# Shaping an antibody against a PepSY domain

The binder, an antibody Fv, covers a set of strands and an arginine-rich loop on a PepSY domain-containing protein from Pseudomonadota. This surface mixes charged side chains with exposed tryptophans and aliphatic patches.

Target: MIDEQTALAIARAEAQALGWAFGEPVEAVLRRRRSWFGKLEDRGQWKIRTNAMALGTCAWFVIDASDGRILEKGYVPR

Starting design: VH: EVQLVESGGGLVQPGGSLRLSCAASGFDFSFSYMNWVRQAPGKGLEWVGQIENEYYSYTTHYAESVKGRFTISRDDSKNSLYLQMNSLKTEDTAVYYCARDTMWNGEKFYWGQGTTVTVSS VL: DIVMTQTPLSLSVTPGQPASISCKSSQSLVDEEGETYLNWVLQKPGQSPQRLIYEASKRDSGVPDRFSGSGSGTDFTLKISRVEAEDVGVYYCMQIFSGYTFGQGTKLEIK

All structures and effects on binding here come from computation, not experiment. Numbering is sequential along each chain and follows no antibody scheme. Binder residues are labelled heavy-chain or light-chain; all other numbered residues are the target's. Each candidate modifies the working design, the best so far.

## Candidate 1

The binder with heavy-chain E52W and light-chain E33W and F97T is predicted to underperform the starting design, which stays. The glutamates form salt bridges with target Arg33 and Arg32, respectively, and the phenylalanine lies against Arg34. Losing those charge pairs may hurt, but the candidate cannot be placed reliably.

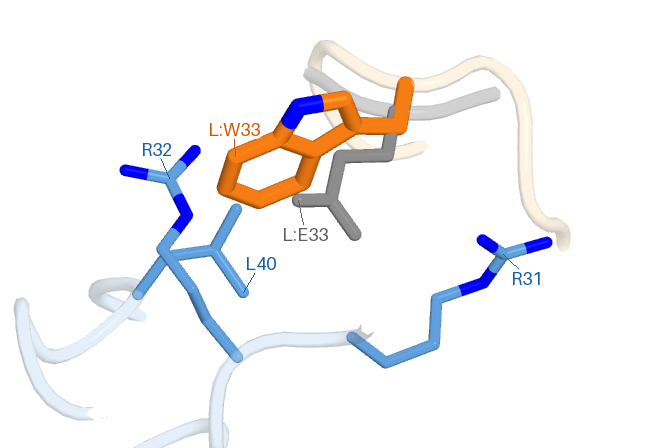
Light-chain E33W, overlaid on the earlier pose, with the old side chain gray, the new orange, and target Arg31, Arg32 and Leu40 blue. Each close-up shows one of several predicted models, with close polar atoms joined by dashes; a bond that most other predictions lack is treated as absent in the text.

## Candidate 2

Heavy-chain G106D with light-chain F97Y sends predicted binding down, so neither is kept. The glycine has no steady target contact, while the phenylalanine meets Arg34. With the new pose uncertain, contacts cannot explain the loss.

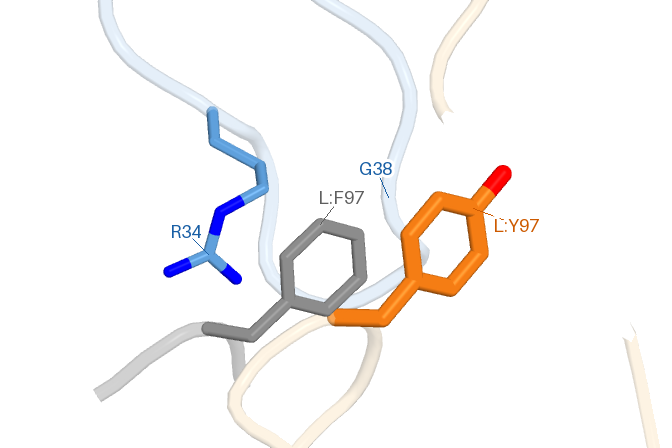
Light-chain F97Y with target Arg34 and Gly38.

## Candidate 3

Swapped into the working design, heavy-chain Y56T and light-chain E33W and E35W impair modelled binding and are dropped. No dependable pose emerges. Plausible costs are the tyrosine's hydrogen bond to Gln45 and the glutamates' salt bridges to Arg32 and Arg31.

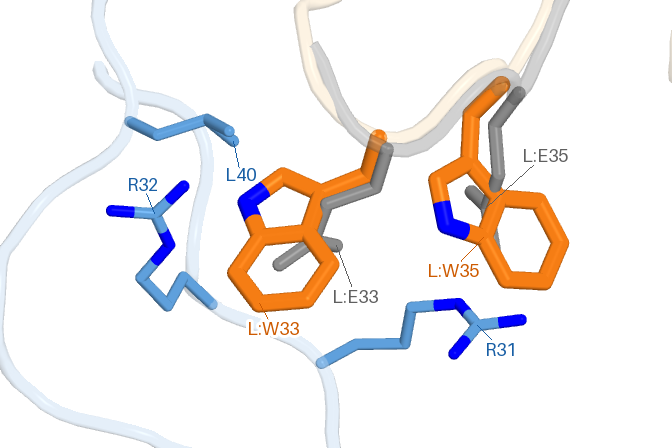
Light-chain E33W and E35W, overlaid on the earlier pose, with target Arg31, Arg32 and Leu40.

## Candidate 4

The binder with heavy-chain F31L, M103F and W104F is predicted to outbind the working design and replaces it. In CDR-H3, the methionine touches Val62, Leu71 and Glu72. Its replacement keeps Val62 and reaches Arg31, Arg32, Arg33, Gln45 and Lys47, whose long side chains can lie against a flat ring.

Heavy-chain Phe104 retains the tryptophan's partners and adds a backbone hydrogen bond to Glu72, while heavy-chain Leu31 still covers Leu71, Glu72 and Lys73. The broader packing probably helps, though no substitution is tested alone.

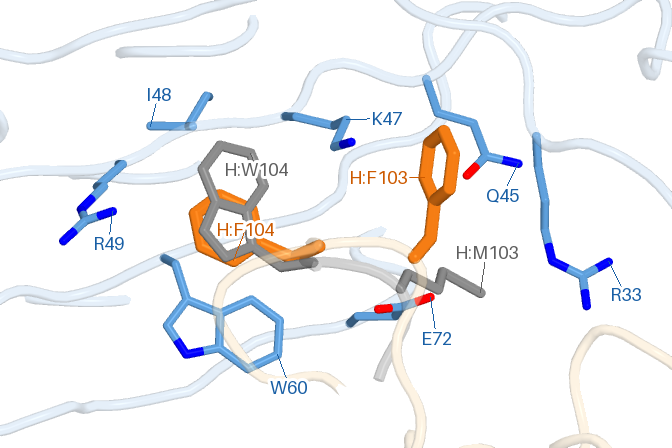
Heavy-chain M103F and W104F with target Arg33, Lys47, Trp60 and Glu72.

## Candidate 5

With light-chain F97Y and S98Q, computed binding goes up, and both carry forward. In CDR-L3, tyrosine preserves the packing on Arg34 and adds hydrogen bonds to it. Glutamine rests against Phe37, which serine only grazes. Either could contribute, and the gain casts suspicion on heavy-chain G106D in candidate 2.

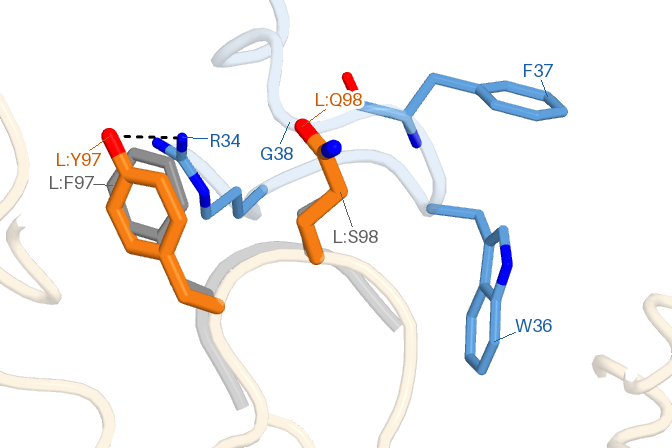
Light-chain F97Y and S98Q with target Arg34, Trp36 and Phe37.

## Candidate 6

Introducing heavy-chain Q50W and F103A greatly impairs predicted binding, so both are discarded. The framework tryptophan touches Trp36, as the glutamine does. Alanine keeps the backbone hydrogen bonds to Lys47 and Glu72 but loses all the ring's packing, suggesting that those bonds alone are insufficient.

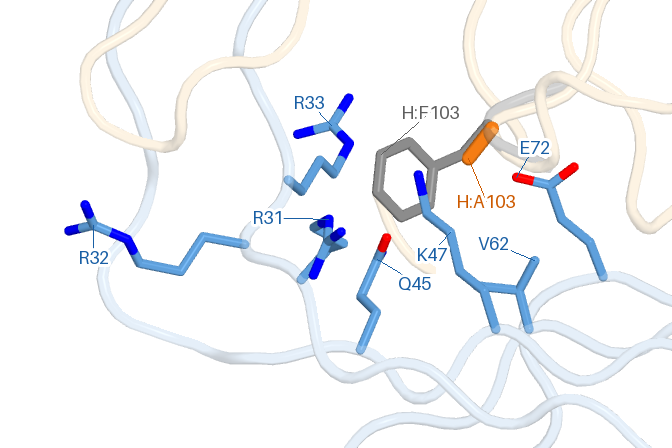
Heavy-chain F103A with target Arg33, Lys47 and Glu72.

## Candidate 7

The binder with heavy-chain Y33N and F103I is expected to fall far short of the working design, which stands. Both substitutions remove rings that lie against Arg33, and the tyrosine also hydrogen-bonds to Arg33 and Glu72. Lost aromatic packing may be responsible, although the new pose is unresolved.

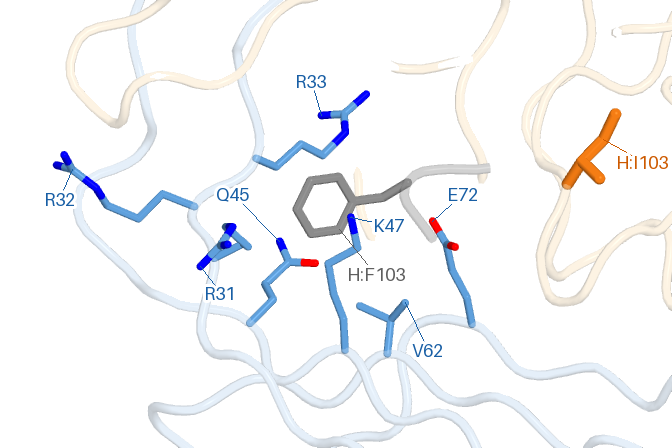
Heavy-chain F103I, overlaid on the earlier pose, with target Arg33, Gln45 and Lys47.

## Candidate 8

Heavy-chain E107Y with light-chain I96T moves predicted binding up, and both join the working design. Tyrosine gives up the glutamate's hydrogen bond to Trp60 but packs against both Trp60 and Arg49. Elsewhere, light-chain Glu35 gains a salt bridge to Lys47. Light-chain position 96 makes no steady contact before or after, so the ring is the likelier contributor, though an indirect effect remains possible.

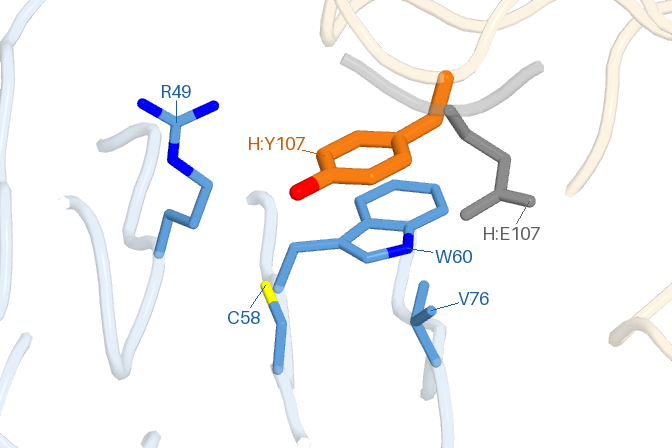
Heavy-chain E107Y with target Arg49 and Trp60.

## Candidate 9

Swapping in heavy-chain Y33M, Y56R and R100K sharply impairs modelled binding, and none is retained. The new arginine pairs with Glu41 but brings positive charge near Arg33 and Arg43, where repulsion is likely. Target Arg33 also loses its hydrogen bond with heavy-chain Tyr33 and its salt bridge with heavy-chain Glu52. The lysine forfeits only a glancing contact with Trp60.

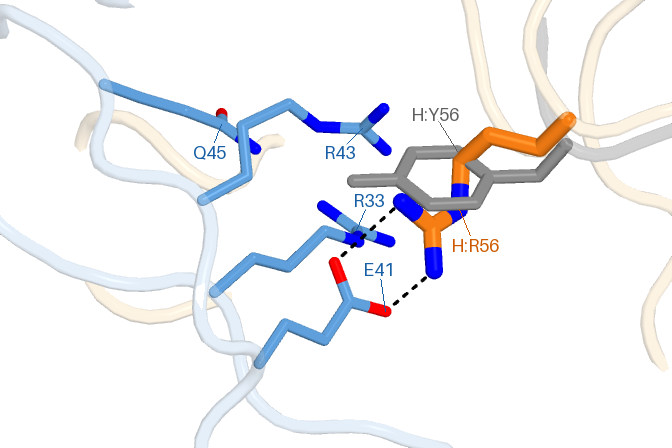
Heavy-chain Y56R with target Arg33, Glu41 and Arg43.

## Candidate 10

The binder with heavy-chain T102S and G106D is predicted to underperform the working design and is set aside. Serine lacks threonine's methyl group and no longer packs against Trp60. Aspartate forms a salt bridge with Lys47, but light-chain Glu35 loses its own, so the new pairing may add little.

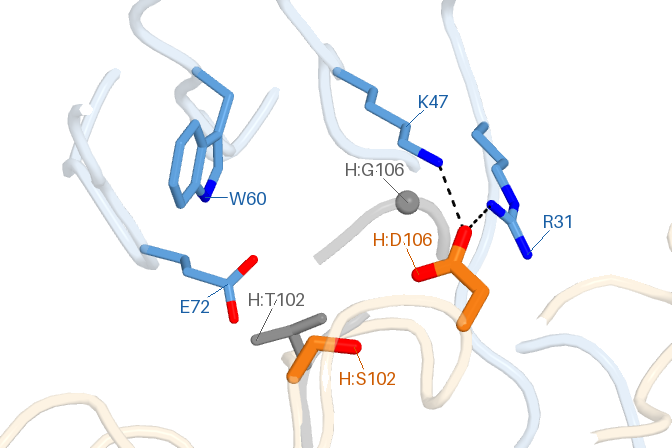
Heavy-chain T102S and G106D with target Lys47, Trp60 and Glu72.

## Candidate 11

With heavy-chain G106D and light-chain K58N, computed binding is down, leaving the working design unchanged. Aspartate now pairs with Arg49, while light-chain Glu35 again loses Lys47. Light-chain position 58 has no steady target contact either way. Glycine may permit a loop shape that aspartate disturbs.

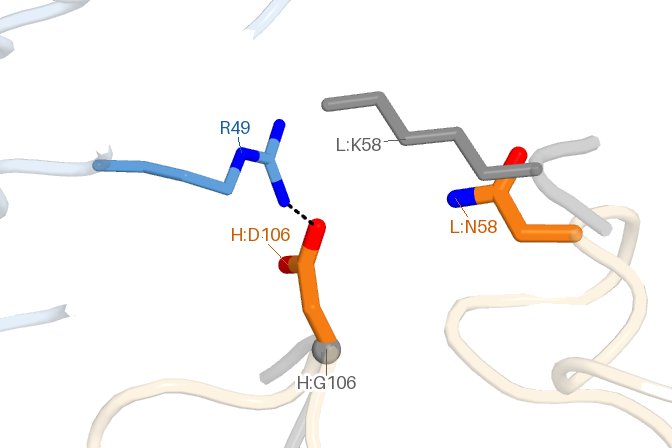
Heavy-chain G106D and light-chain K58N with target Arg49.

## Candidate 12

Introducing heavy-chain Q50N and T102R severely impairs predicted binding, and both are dropped. The shorter asparagine no longer reaches Trp36. Arginine keeps contact with Trp60 and adds Glu72, but heavy-chain Tyr107 loses Arg49, perhaps because the bulkier, positive side chain unsettles CDR-H3.

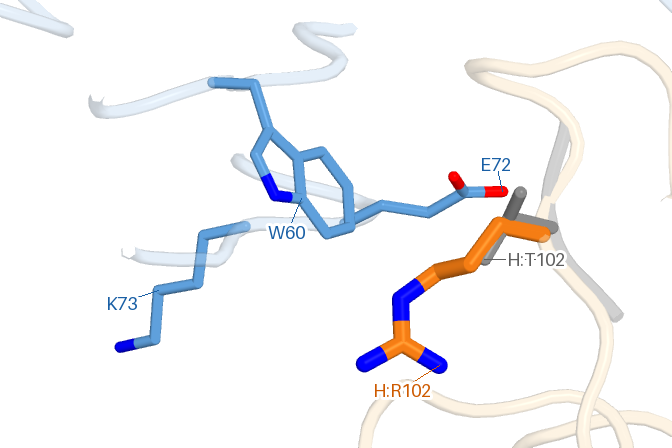
Heavy-chain T102R with target Trp60, Glu72 and Lys73.

## Candidate 13

The binder with heavy-chain F104I and light-chain E32Y is predicted to trail far behind the working design, which stays. Isoleucine loses the ring's packing on Ile48 and Arg49, along with the backbone hydrogen bond to Glu72. Tyrosine touches Arg32 and Leu40 but sacrifices the glutamate's salt bridge to Arg34. Either loss could matter.

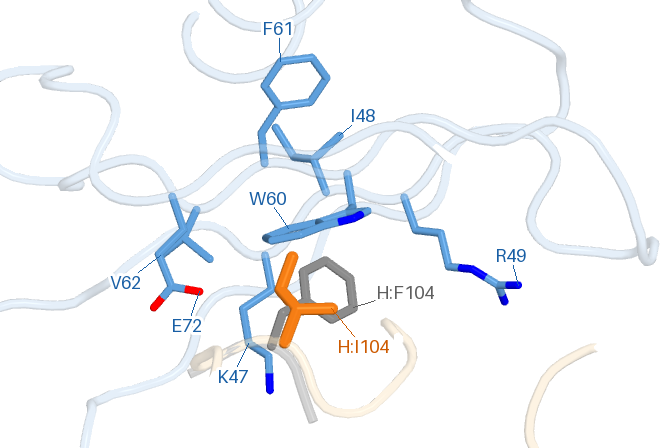
Heavy-chain F104I with target Ile48, Arg49 and Trp60.

## Candidate 14

Heavy-chain Y33A, T102S and G106D take modelled binding steeply down and are discarded. Alanine scarcely reaches Arg33, which the tyrosine holds through packing and a hydrogen bond, and serine again loses Trp60. The aspartate's salt bridges to Arg31 and Lys47 apparently cannot compensate.

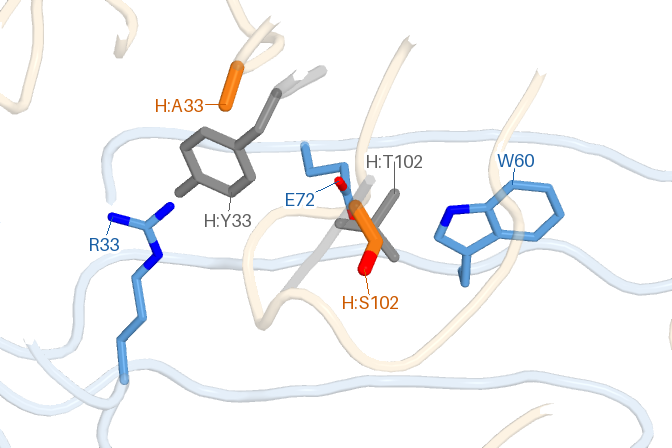
Heavy-chain Y33A and T102S with target Arg33, Trp60 and Glu72.

## Candidate 15

Swapped into the working design, heavy-chain Y55F and Y107V impair predicted binding, so neither stays. Phenylalanine preserves packing on Arg69 and Leu71 but, lacking the hydroxyl, loses the hydrogen bonds to Arg43 and Asp64. Valine touches Trp60 without reaching Arg49. Both losses plausibly contribute.

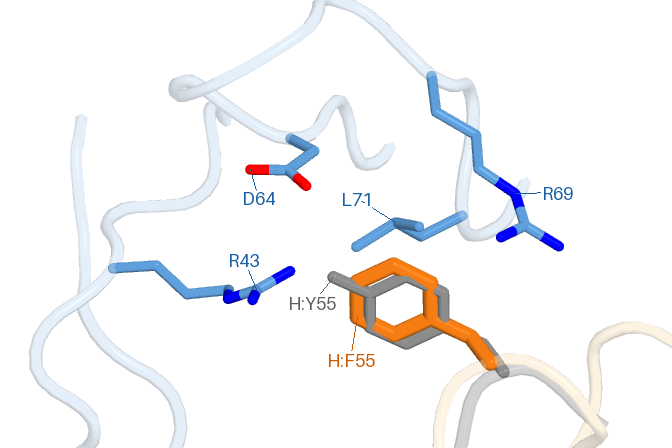
Heavy-chain Y55F with target Arg43, Asp64, Arg69 and Leu71.

## Candidate 16

The binder with heavy-chain L31I and light-chain E32R is expected to underperform by a wide margin and is set aside. Isoleucine alters the shape facing Leu71, Glu72 and Lys73, while arginine reverses the charge paired with Arg34. Repulsion is a reasonable guess, but there is no trustworthy pose to support it.

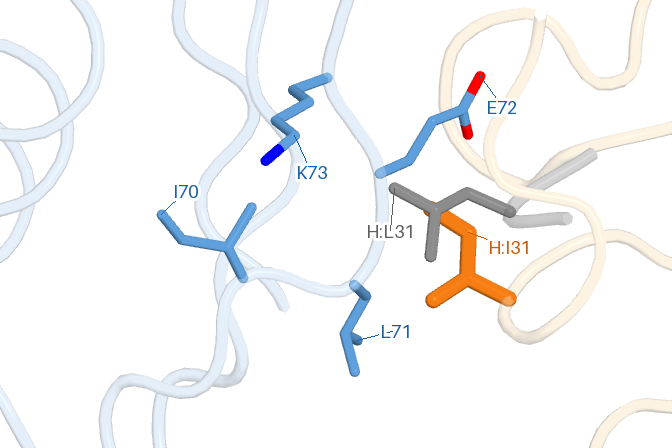
Heavy-chain L31I with target Leu71, Glu72 and Lys73.

## Candidate 17

With heavy-chain Y55H and F103Y, computed binding drops sharply, and the working design stands. Histidine keeps the hydrogen bond to Asp64 and trades that to Arg43 for one to Arg69. The new tyrosine retains only Arg33 and Val62 as packing partners and loses the backbone hydrogen bonds, suggesting that its hydroxyl fits poorly here.

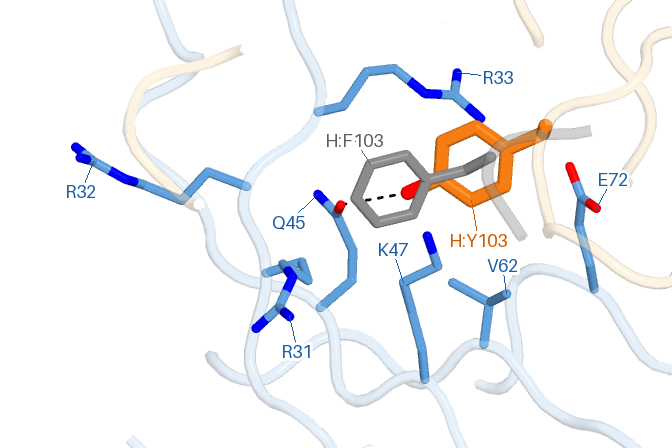
Heavy-chain F103Y with target Arg33, Lys47, Val62 and Glu72.

## What this target wants

The best design is candidate 8, predicted to bind far better than the start. It carries heavy-chain F31L, M103F, W104F and E107Y, with light-chain I96T, F97Y and S98Q.

Final design: VH: EVQLVESGGGLVQPGGSLRLSCAASGFDFSLSYMNWVRQAPGKGLEWVGQIENEYYSYTTHYAESVKGRFTISRDDSKNSLYLQMNSLKTEDTAVYYCARDTFFNGYKFYWGQGTTVTVSS VL: DIVMTQTPLSLSVTPGQPASISCKSSQSLVDEEGETYLNWVLQKPGQSPQRLIYEASKRDSGVPDRFSGSGSGTDFTLKISRVEAEDVGVYYCMQTYQGYTFGQGTKLEIK

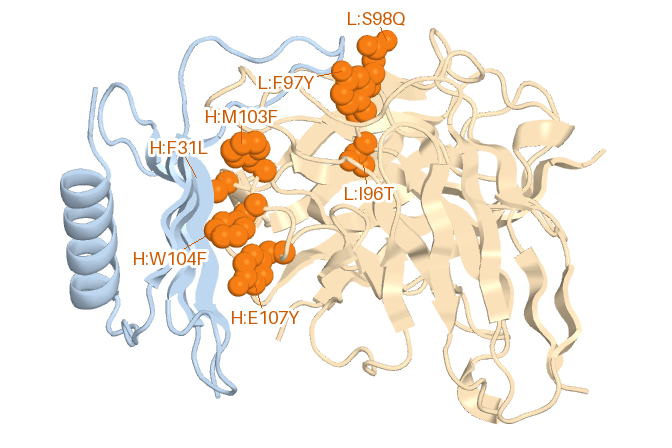
The final complex, with the target pale blue, the binder pale orange and side chains that differ from the start as orange spheres.

Because substitutions come in groups, preferences at single positions are inferences. The predictions favor an aromatic CDR-H3, with heavy-chain Phe103 spanning the target's loop and strands, and heavy-chain Phe104 and Tyr107 against Arg49 and Trp60. Alongside these, they favor a compact heavy-chain Thr102 and a flexible heavy-chain Gly106.

Tyrosine is favored where it both packs and hydrogen-bonds, at heavy-chain positions 33, 55 and 56 and light-chain position 97. Glutamates at heavy-chain position 52 and light-chain positions 32, 33 and 35 complement the run of target arginines. Heavy-chain Leu31, heavy-chain Gln50 and light-chain Gln98 extend the packing to Leu71, Trp36 and Phe37, respectively.

The predictions disfavor shrinking the central rings to aliphatic side chains, adding a hydroxyl at heavy-chain position 103, replacing the paired glutamates, or placing positive charge beside the arginines. Nor do they reward every added acid: aspartate at heavy-chain position 106 can form salt bridges, yet every candidate carrying it is predicted to bind less well.